# Side-chain substitutions in a thioredoxin minibinder

The starting design was an 88-residue minibinder against a thioredoxin from Pentapetalae. The structures and binding effects described here came from computation rather than measurement.

Target sequence: MIYGGYDPGPSNVVIIKSEEGFKSEFSKVKDGSLPAIFYFTAVWCGPCRLISPIIGQLSQKYPHVTTYKIDIDEEDLGKTLSELNITSVPTFHFFQNGKRAAEVVGADVERLKSTMEKLY

Starting binder sequence: DEYKERMAELKRNHPDLEAMRVRDADGNEVKVLLVDNLMVSYLEYEGKWYAGLSVRTNGNWRALVLSKKEKKEFKKFAKKLVKLFGLQ

The predicted pose of the binder on its target:
């Protein structure tokens, strides 16, 4: 288990920093049908910096859903990020049953909560 | 110099421009310039300075992903703006 210099929140928040790490975790989500949230963020994202405690709280409320945190400026994820075409942050992709079940764009706390409640 | 005087004139003529220091979740200071649905953020994190351009749609904020070249130029601009409005 790897902890960074950020909030060392619950163990169900996983940071992805490489193409290999992304492929490994995404195969669990697609092929294993594990419920997951991909949370795209960046250091320069003011809105992201303000909502990060809420992300931690939601991950604790739904411990069976892994939250994968991805910094869009991560150079070792350039291929994946270019294919996903993330144009603003925060952006959340919600996976269930091997499919992307929802997307939330922006620091929309109400929609984050309602989406998780509906899906999980 | 001429840039600084022009920005001061803009602030006098547009008092709805808000300039503030806020704290993020980790307690780091973020310098914010806000007007309507547009926000400029300027912050130091782990010894490096960053600038973000954010917009609000339907009451919710999002930071725009800029190209590497755009981020570099925007950071220079944001630094000048925060100094002009007394946040430096």
């Amino acid at each position: 288990m790897i902890y960074g210099g950020y909030d060392p929140g619950p163990s169900n928040v996983v940071i992805i920093k490489s193409e290999e790490g992304f492929k490994s975790e995404f195969s669990k989500v697609k092929d294993g049908s594990l419920p997951a949230i991909f949370y795209f963020t960046a250091v320069w994202c003011g809105p992201c910096r303000l909502i990060s405690p809420i992300i931690g709280q939601l991950s604790q409320k739904y411990p069976h859903v892994t939250t994968y945190k991805i910094d869009i400026d991560e150079e070792d994820l350039g291929k994946t990020l270019s294919e996903l075409n993330i144009t603003s942050v925060p952006t959340f992709h919600f996976f269930q049953n091997g499919k992307r079940a929802a997307e939330v764009v922006g620091a929309d706390v109400e929609r984050l909560k309602s989406t998780m409640e509906k899906l999980y | 110099d001429e840039y600084k005087e022009r920005m001061a004139e803009l602030k006098r003529n547009h008092p709805d421009l808000e300039a503030m220091r806020v704290r993020d979740a980790d307690g780091n200071e973020v310098k914010v310039l806000l007007v309507d649905n547009l926000m400029v953020s300027y912050l130091e994190y782990e010894g490096k300075w960053y600038a973000g351009l954010s917009v609000r749609t339907n009451g919710n904020w999002r930071a725009l992903v800029l190209s590497k070249k755009e981020k570099k130029e925007f950071k220079k601009f944001a630094k000048k703006l925060v100094k002009l409005f007394g946040l430096q």

The binder lay across the target's W44–C45–G46–P47 segment. Its fifth strand and the following loop made backbone hydrogen bonds from W61, A63 and V65 to target A107, V89 and T87, respectively. Binder Y45 and Y50 rested against target V43, with Y50 also reaching W44, while binder M39, S54 and W61 surrounded target P47. Salt bridges joined binder D24 to target R49 and binder K71 to target D73.

Each candidate was built on the best design so far and compared with it. All substitutions were in the binder.

## 1. Y50N and A63T

As long as Y50N and A63T were included, the binder was predicted to fall far short of the starting design. In strand 4, N50 kept tyrosine's contact with target W44 but lost V43. T63 retained alanine's packing on target W44 and C45 and its backbone bond to V89. Losing the ring or crowding that backbone pairing could each have been costly.

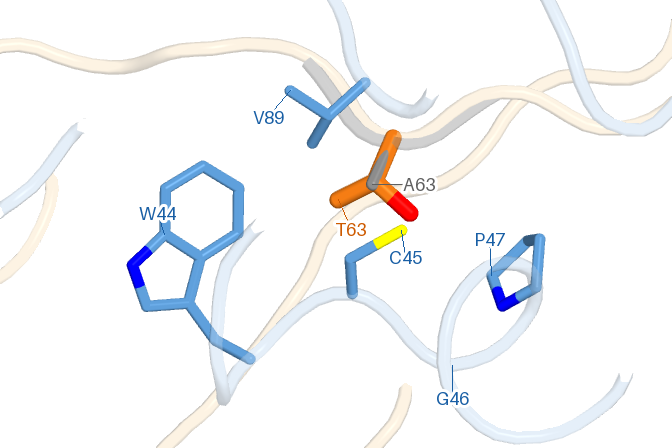
A63T beside target W44, C45, P47 and V89, with the old side chain gray, the new one orange and target residues blue. Here and below, any dashes link polar atoms that lie close in one sampled model; some don't hold up in repeat predictions, and the text doesn't count them.

## 2. D24Q and L64Y

With D24Q and L64Y, predicted affinity decreased. In strand 1, neutral Q24 replaced the salt bridge to target R49 with a hydrogen bond, plausibly a poorer match for arginine. Position 64 stayed peripheral, while binder A25 and M39 lost their contacts with target P53 and P47, respectively.

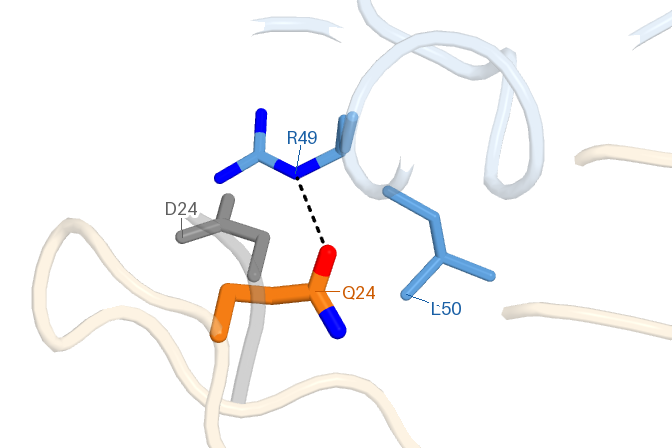
D24Q with target R49 and L50.

## 3. D24Y and V65T

Where D24Y and V65T were made, modelled affinity slipped. Y24 gave up the salt bridge and lay against target Y3, G4 and R49. In the loop, T65 added hydrogen bonds to the target backbone at I86–S88 but lost valine's packing on W44 and S88. Binder A25 and L43 also lost contacts. The new interactions apparently did not repay the lost charge pairing and packing.

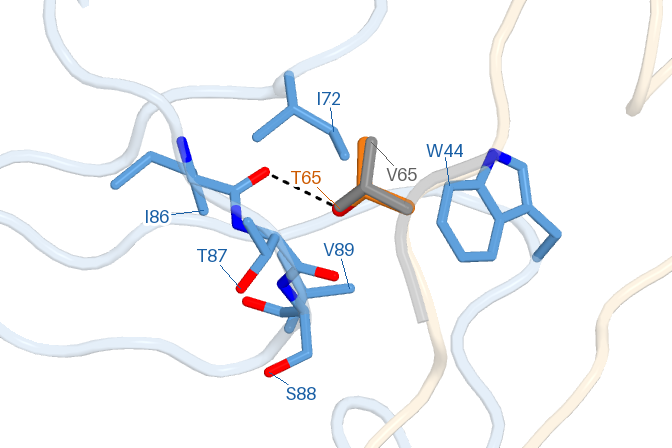
V65T among target W44, I72 and I86–V89.

## 4. E18R and K71F

E18R and K71F, compared with the starting design, produced tighter predicted binding. In helix 2, F71 traded lysine's salt bridge with target D73 for packing on W44. Covering a tryptophan can be worth more than an exposed ion pair, making this the likelier contributor. Position 18 had no consistent target contact before or after, though it was not tested separately. Both substitutions were carried forward.

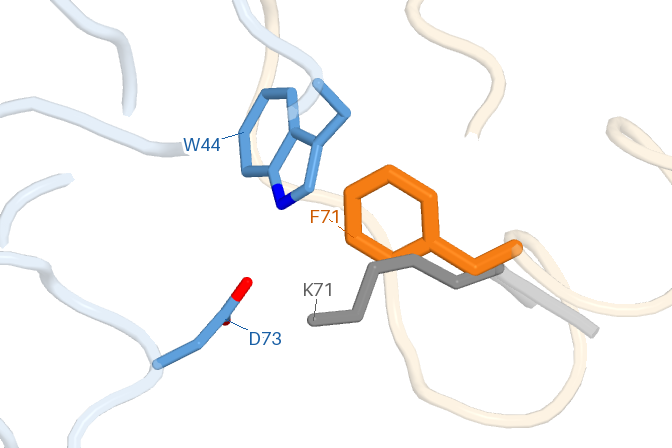
K71F with target W44 and D73.

## 5. A63W and L64Y

A63W and L64Y were expected to weaken the complex greatly. No reliable binding arrangement emerged. Alanine 63 had sat against target W44 and C45, right where the backbones paired, so tryptophan probably lacked room, although Y64 may have contributed.

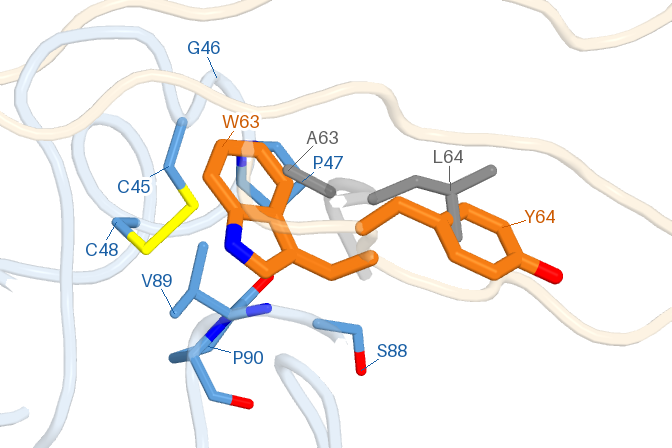
A63W and L64Y overlaid on the earlier design's pose, near target C45–C48 and S88–P90.

## 6. L43F and L64V

The takeaway for L43F and L64V was that predicted binding deteriorated sharply. In strand 3, L43 had rested on target R49, while L64 had only grazed the target. The candidate could not be placed with confidence, so any disruption from the rigid ring or the shorter valine remained conjecture.

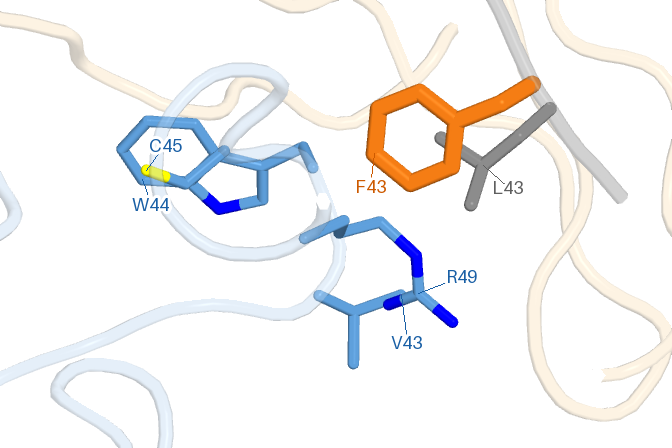
L43F overlaid on the earlier design's pose, near target V43, W44, C45 and R49.

## 7. D24E and G52A

With D24E and G52A included, the binder was predicted to trail the best design so far badly. Its placement was uncertain. Glutamate preserved the charge that had paired with target R49 but lengthened its reach, and alanine added a methyl group in strand 4 near target W44. Either small change might have upset a close fit.

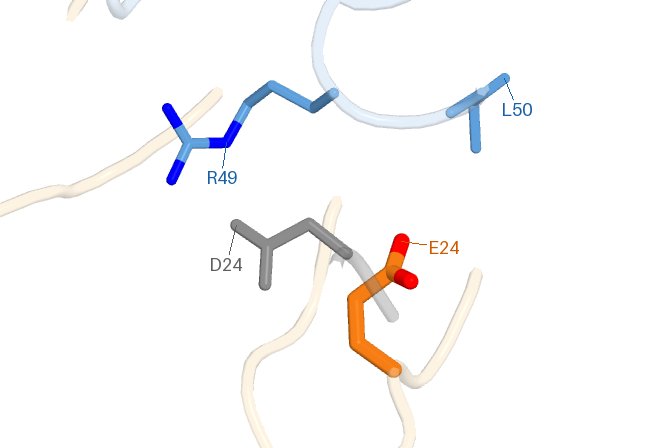
D24E overlaid on the earlier design's pose, beside target R49 and L50.

## 8. A25G and L66P

Given A25G and L66P, expected affinity increased. G25 gave up alanine's contact with target P53 and recovered a backbone hydrogen bond to R49 seen in the starting design. L66 had made no lasting contact, whereas P66 settled against target W44, and binder V65 regained that ring too. Glycine's flexibility and proline's rigidity may each have suited their loops. Both joined the best design so far.

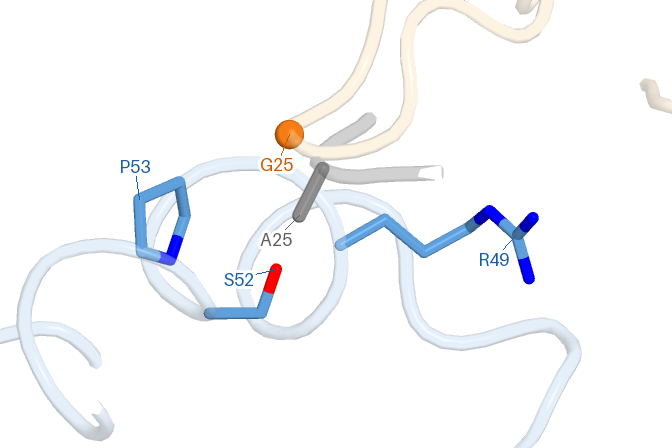
A25G with target R49, S52 and P53.

## 9. M39F and L43Q

Where M39F and L43Q were introduced, computed affinity fell steeply. F39 kept methionine's contact with target P47 and added G46. Q43 still met target R49, now also touching W44 and hydrogen bonding to the backbone of V43 and W44. These gains did not explain the result, though burying a polar amide can cost more than its bonds return.

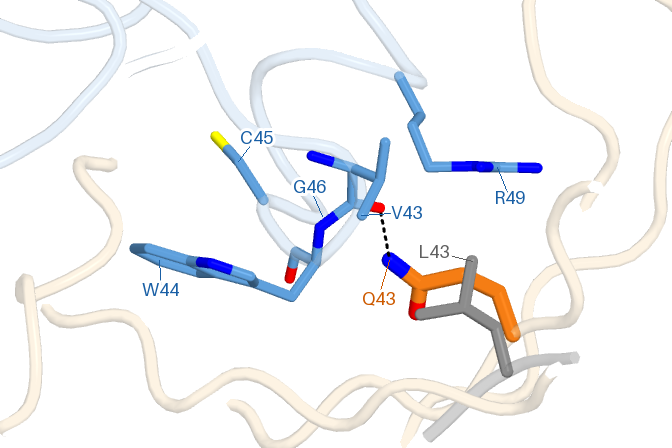
L43Q beside target V43–G46 and R49.

## 10. V30D and Y50S

V30D and Y50S, relative to the best design so far, gave much looser predicted binding. In strand 2, D30 turned a glancing contact with target R49 into a salt bridge. However, S50 lost tyrosine's packing on target V43 and W44, and binder G25 lost its bond to R49. The added charge pair apparently could not compensate.

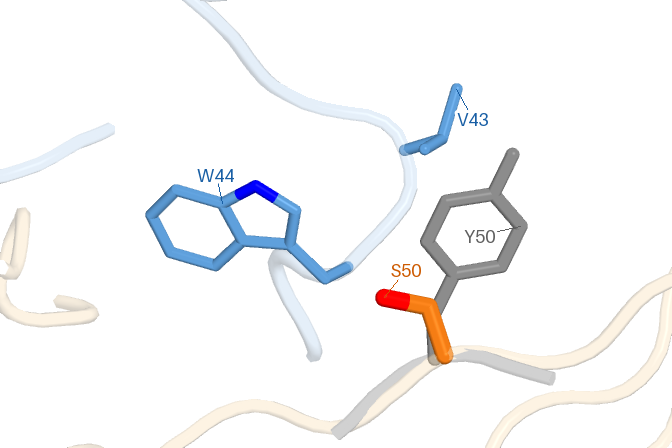
Y50S with target V43 and W44.

## 11. R23L and W61S

R23L and W61S were predicted to leave the complex far weaker. Position 23 still only brushed target L50. S61 kept the contact with target P47 and the backbone bond to A107, but binder N60 lost its hydrogen bond to D108. Serine offered much less surface to the proline than tryptophan had, a plausible cost.

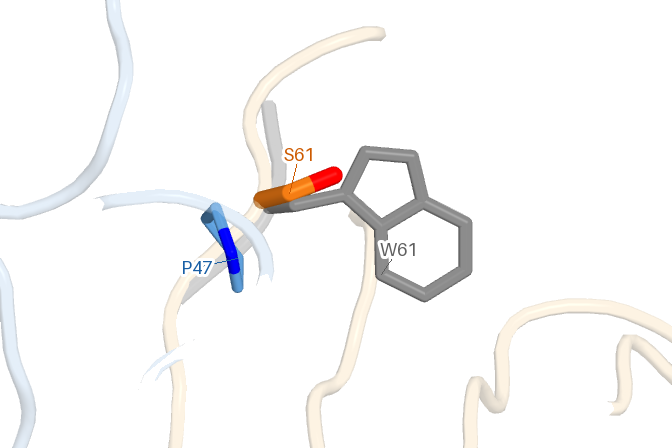
W61S against target P47.

## 12. R23K and L64F

For R23K and L64F, the takeaway was a large loss in modelled binding. K23 remained marginal to target L50, as did F64 to target W44, T87 and S88. The contacts offered no explanation, and effects on the binder's own fold were only a possibility.

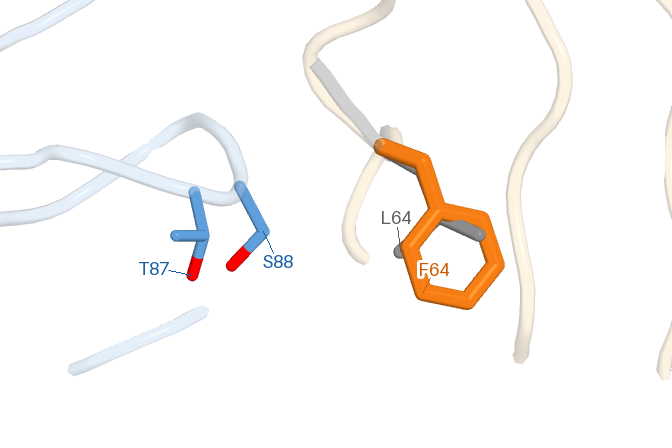
L64F near target T87 and S88.

## 13. Y50F and L64F

As long as Y50F and L64F were present, the binder was expected to underperform the best design so far substantially. F50 preserved the packing on target V43 and W44, and F64 stayed peripheral. Because L64F also appeared in the previous candidate, the decline could not be pinned on tyrosine's missing hydroxyl.

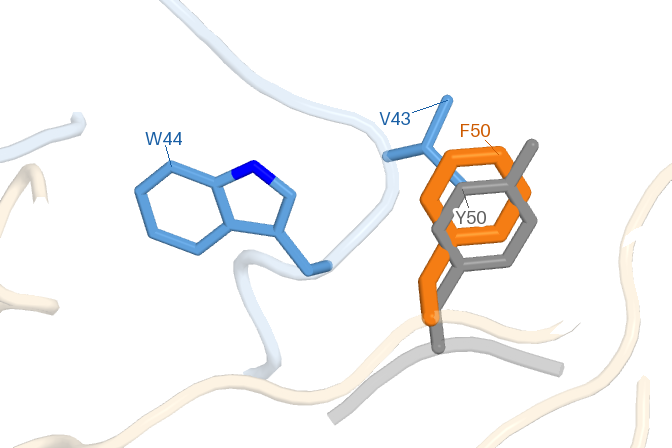
Y50F against target V43 and W44.

## 14. Y45F and A63D

With Y45F and A63D, predicted affinity dropped dramatically. No dependable model of the complex resulted. F45 kept a ring where tyrosine had met target V43, but D63 put a charge where alanine had nestled against target W44 and C45. Poor tolerance of that larger, charged group seemed the likelier cause.

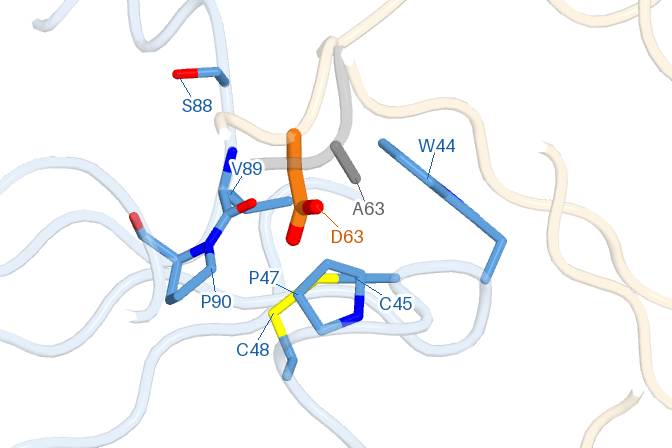
A63D overlaid on the earlier design's pose, near target W44, C45, P47 and V89.

## 15. L43F and A63F

Where L43F and A63F were combined, expected affinity plunged. The binder's position was unresolved. Rings replaced both the leucine against target R49 and the alanine against target W44 and C45. Crowding at position 63 would fit the threonine, tryptophan and aspartate candidates too, but L43F had also appeared in an earlier steep decline.

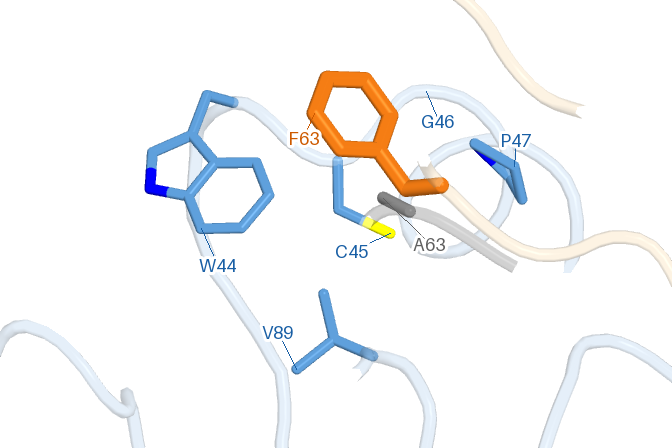
A63F with target W44–P47 and V89.

## 16. R23F and N60Q

R23F and N60Q produced far looser computed binding than the best design so far. F23, like arginine, scarcely reached target L50. In strand 5, Q60 still touched target D108 but lost asparagine's hydrogen bond, perhaps because the longer side chain misplaced its amide. Binder G25 also lost its bond to target R49.

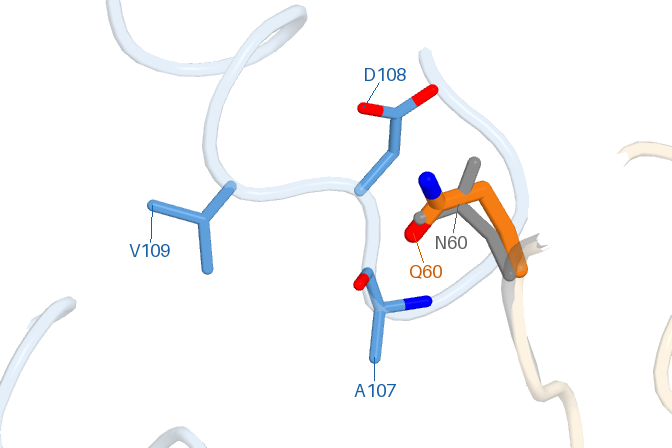
N60Q beside target A107, D108 and V109.

## 17. N28Q and A51W

N28Q and A51W were expected to weaken the complex considerably. Position 28 stayed at the fringe of target R49, and position 51 at the fringe of target W44. Binder P66 and F71 both lost W44, although binder L43 gained it and the backbone of binder E44 bonded to R49. The bulky tryptophan may have rearranged its surroundings.

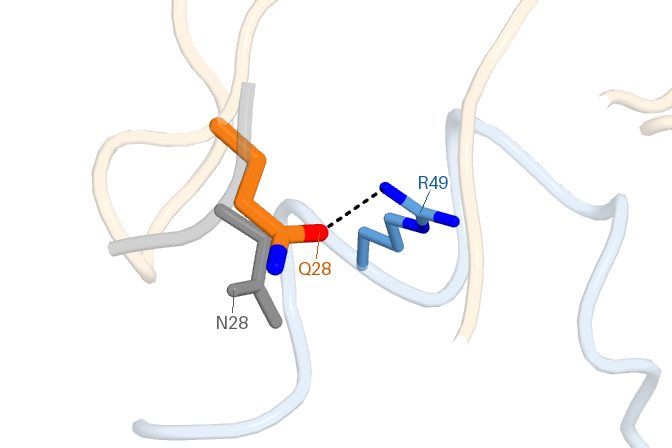
N28Q near target R49.

## 18. S41P and A51L

The takeaway for S41P and A51L was much poorer predicted binding. Both original residues had lain near target W44 with little contact, yet the candidate had no credible docked position. Proline removes a backbone hydrogen-bond donor and may have disturbed strand 3, while leucine again enlarged position 51.

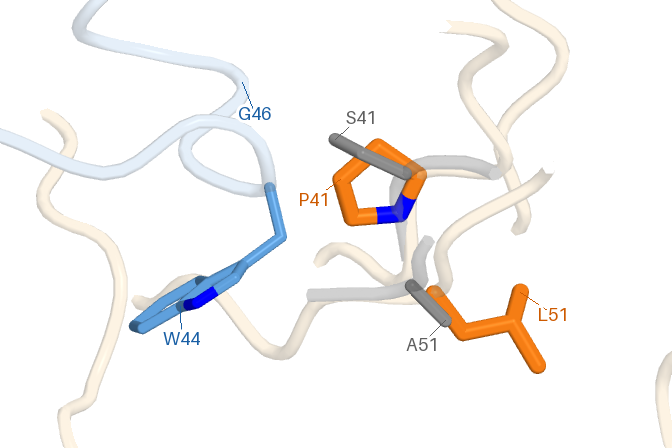
S41P and A51L overlaid on the earlier design's pose, near target W44 and G46.

## The resulting design

Candidate 8 was the best overall, carrying E18R, A25G, L66P and K71F. It was predicted to bind far better than the starting design, with a confidently modelled interface.

Final binder sequence: DEYKERMAELKRNHPDLRAMRVRDGDGNEVKVLLVDNLMVSYLEYEGKWYAGLSVRTNGNWRALVPSKKEFKEFKKFAKKLVKLFGLQ

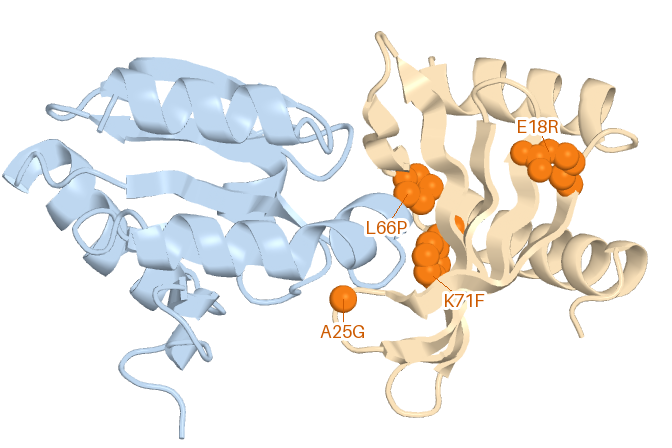
The whole final complex, with the target pale blue, the binder pale orange and side chains that differ from the start as orange spheres.

## What the predictions favored

Substitutions were tested in pairs, so individual preferences remained inferences. The clearest theme was nonpolar cover for target W44, supplied by binder Y50, A63, V65, P66 and F71. Both improvements added packing on that ring.

The predictions also favored preserving the backbone bonds from binder positions 61, 63 and 65, with a small alanine at 63. Target R49 was best served by aspartate at binder position 24, glycine at 25 and leucine at 43. Target P47 suited the broad nonpolar surfaces of binder M39 and W61, target V43 the tyrosines at 45 and 50, and target D108 the short amide of N60.

The changes to avoid were bulk or charge at binder position 63, small polar residues at 50 or 61, larger residues at 51 and proline at 41. Binder R23 and L64 were also best left alone, since every candidate that altered them lost predicted affinity despite their slight contact with the target. Extra hydrogen bonds or salt bridges were no guarantee of a predicted gain, particularly when existing packing was lost.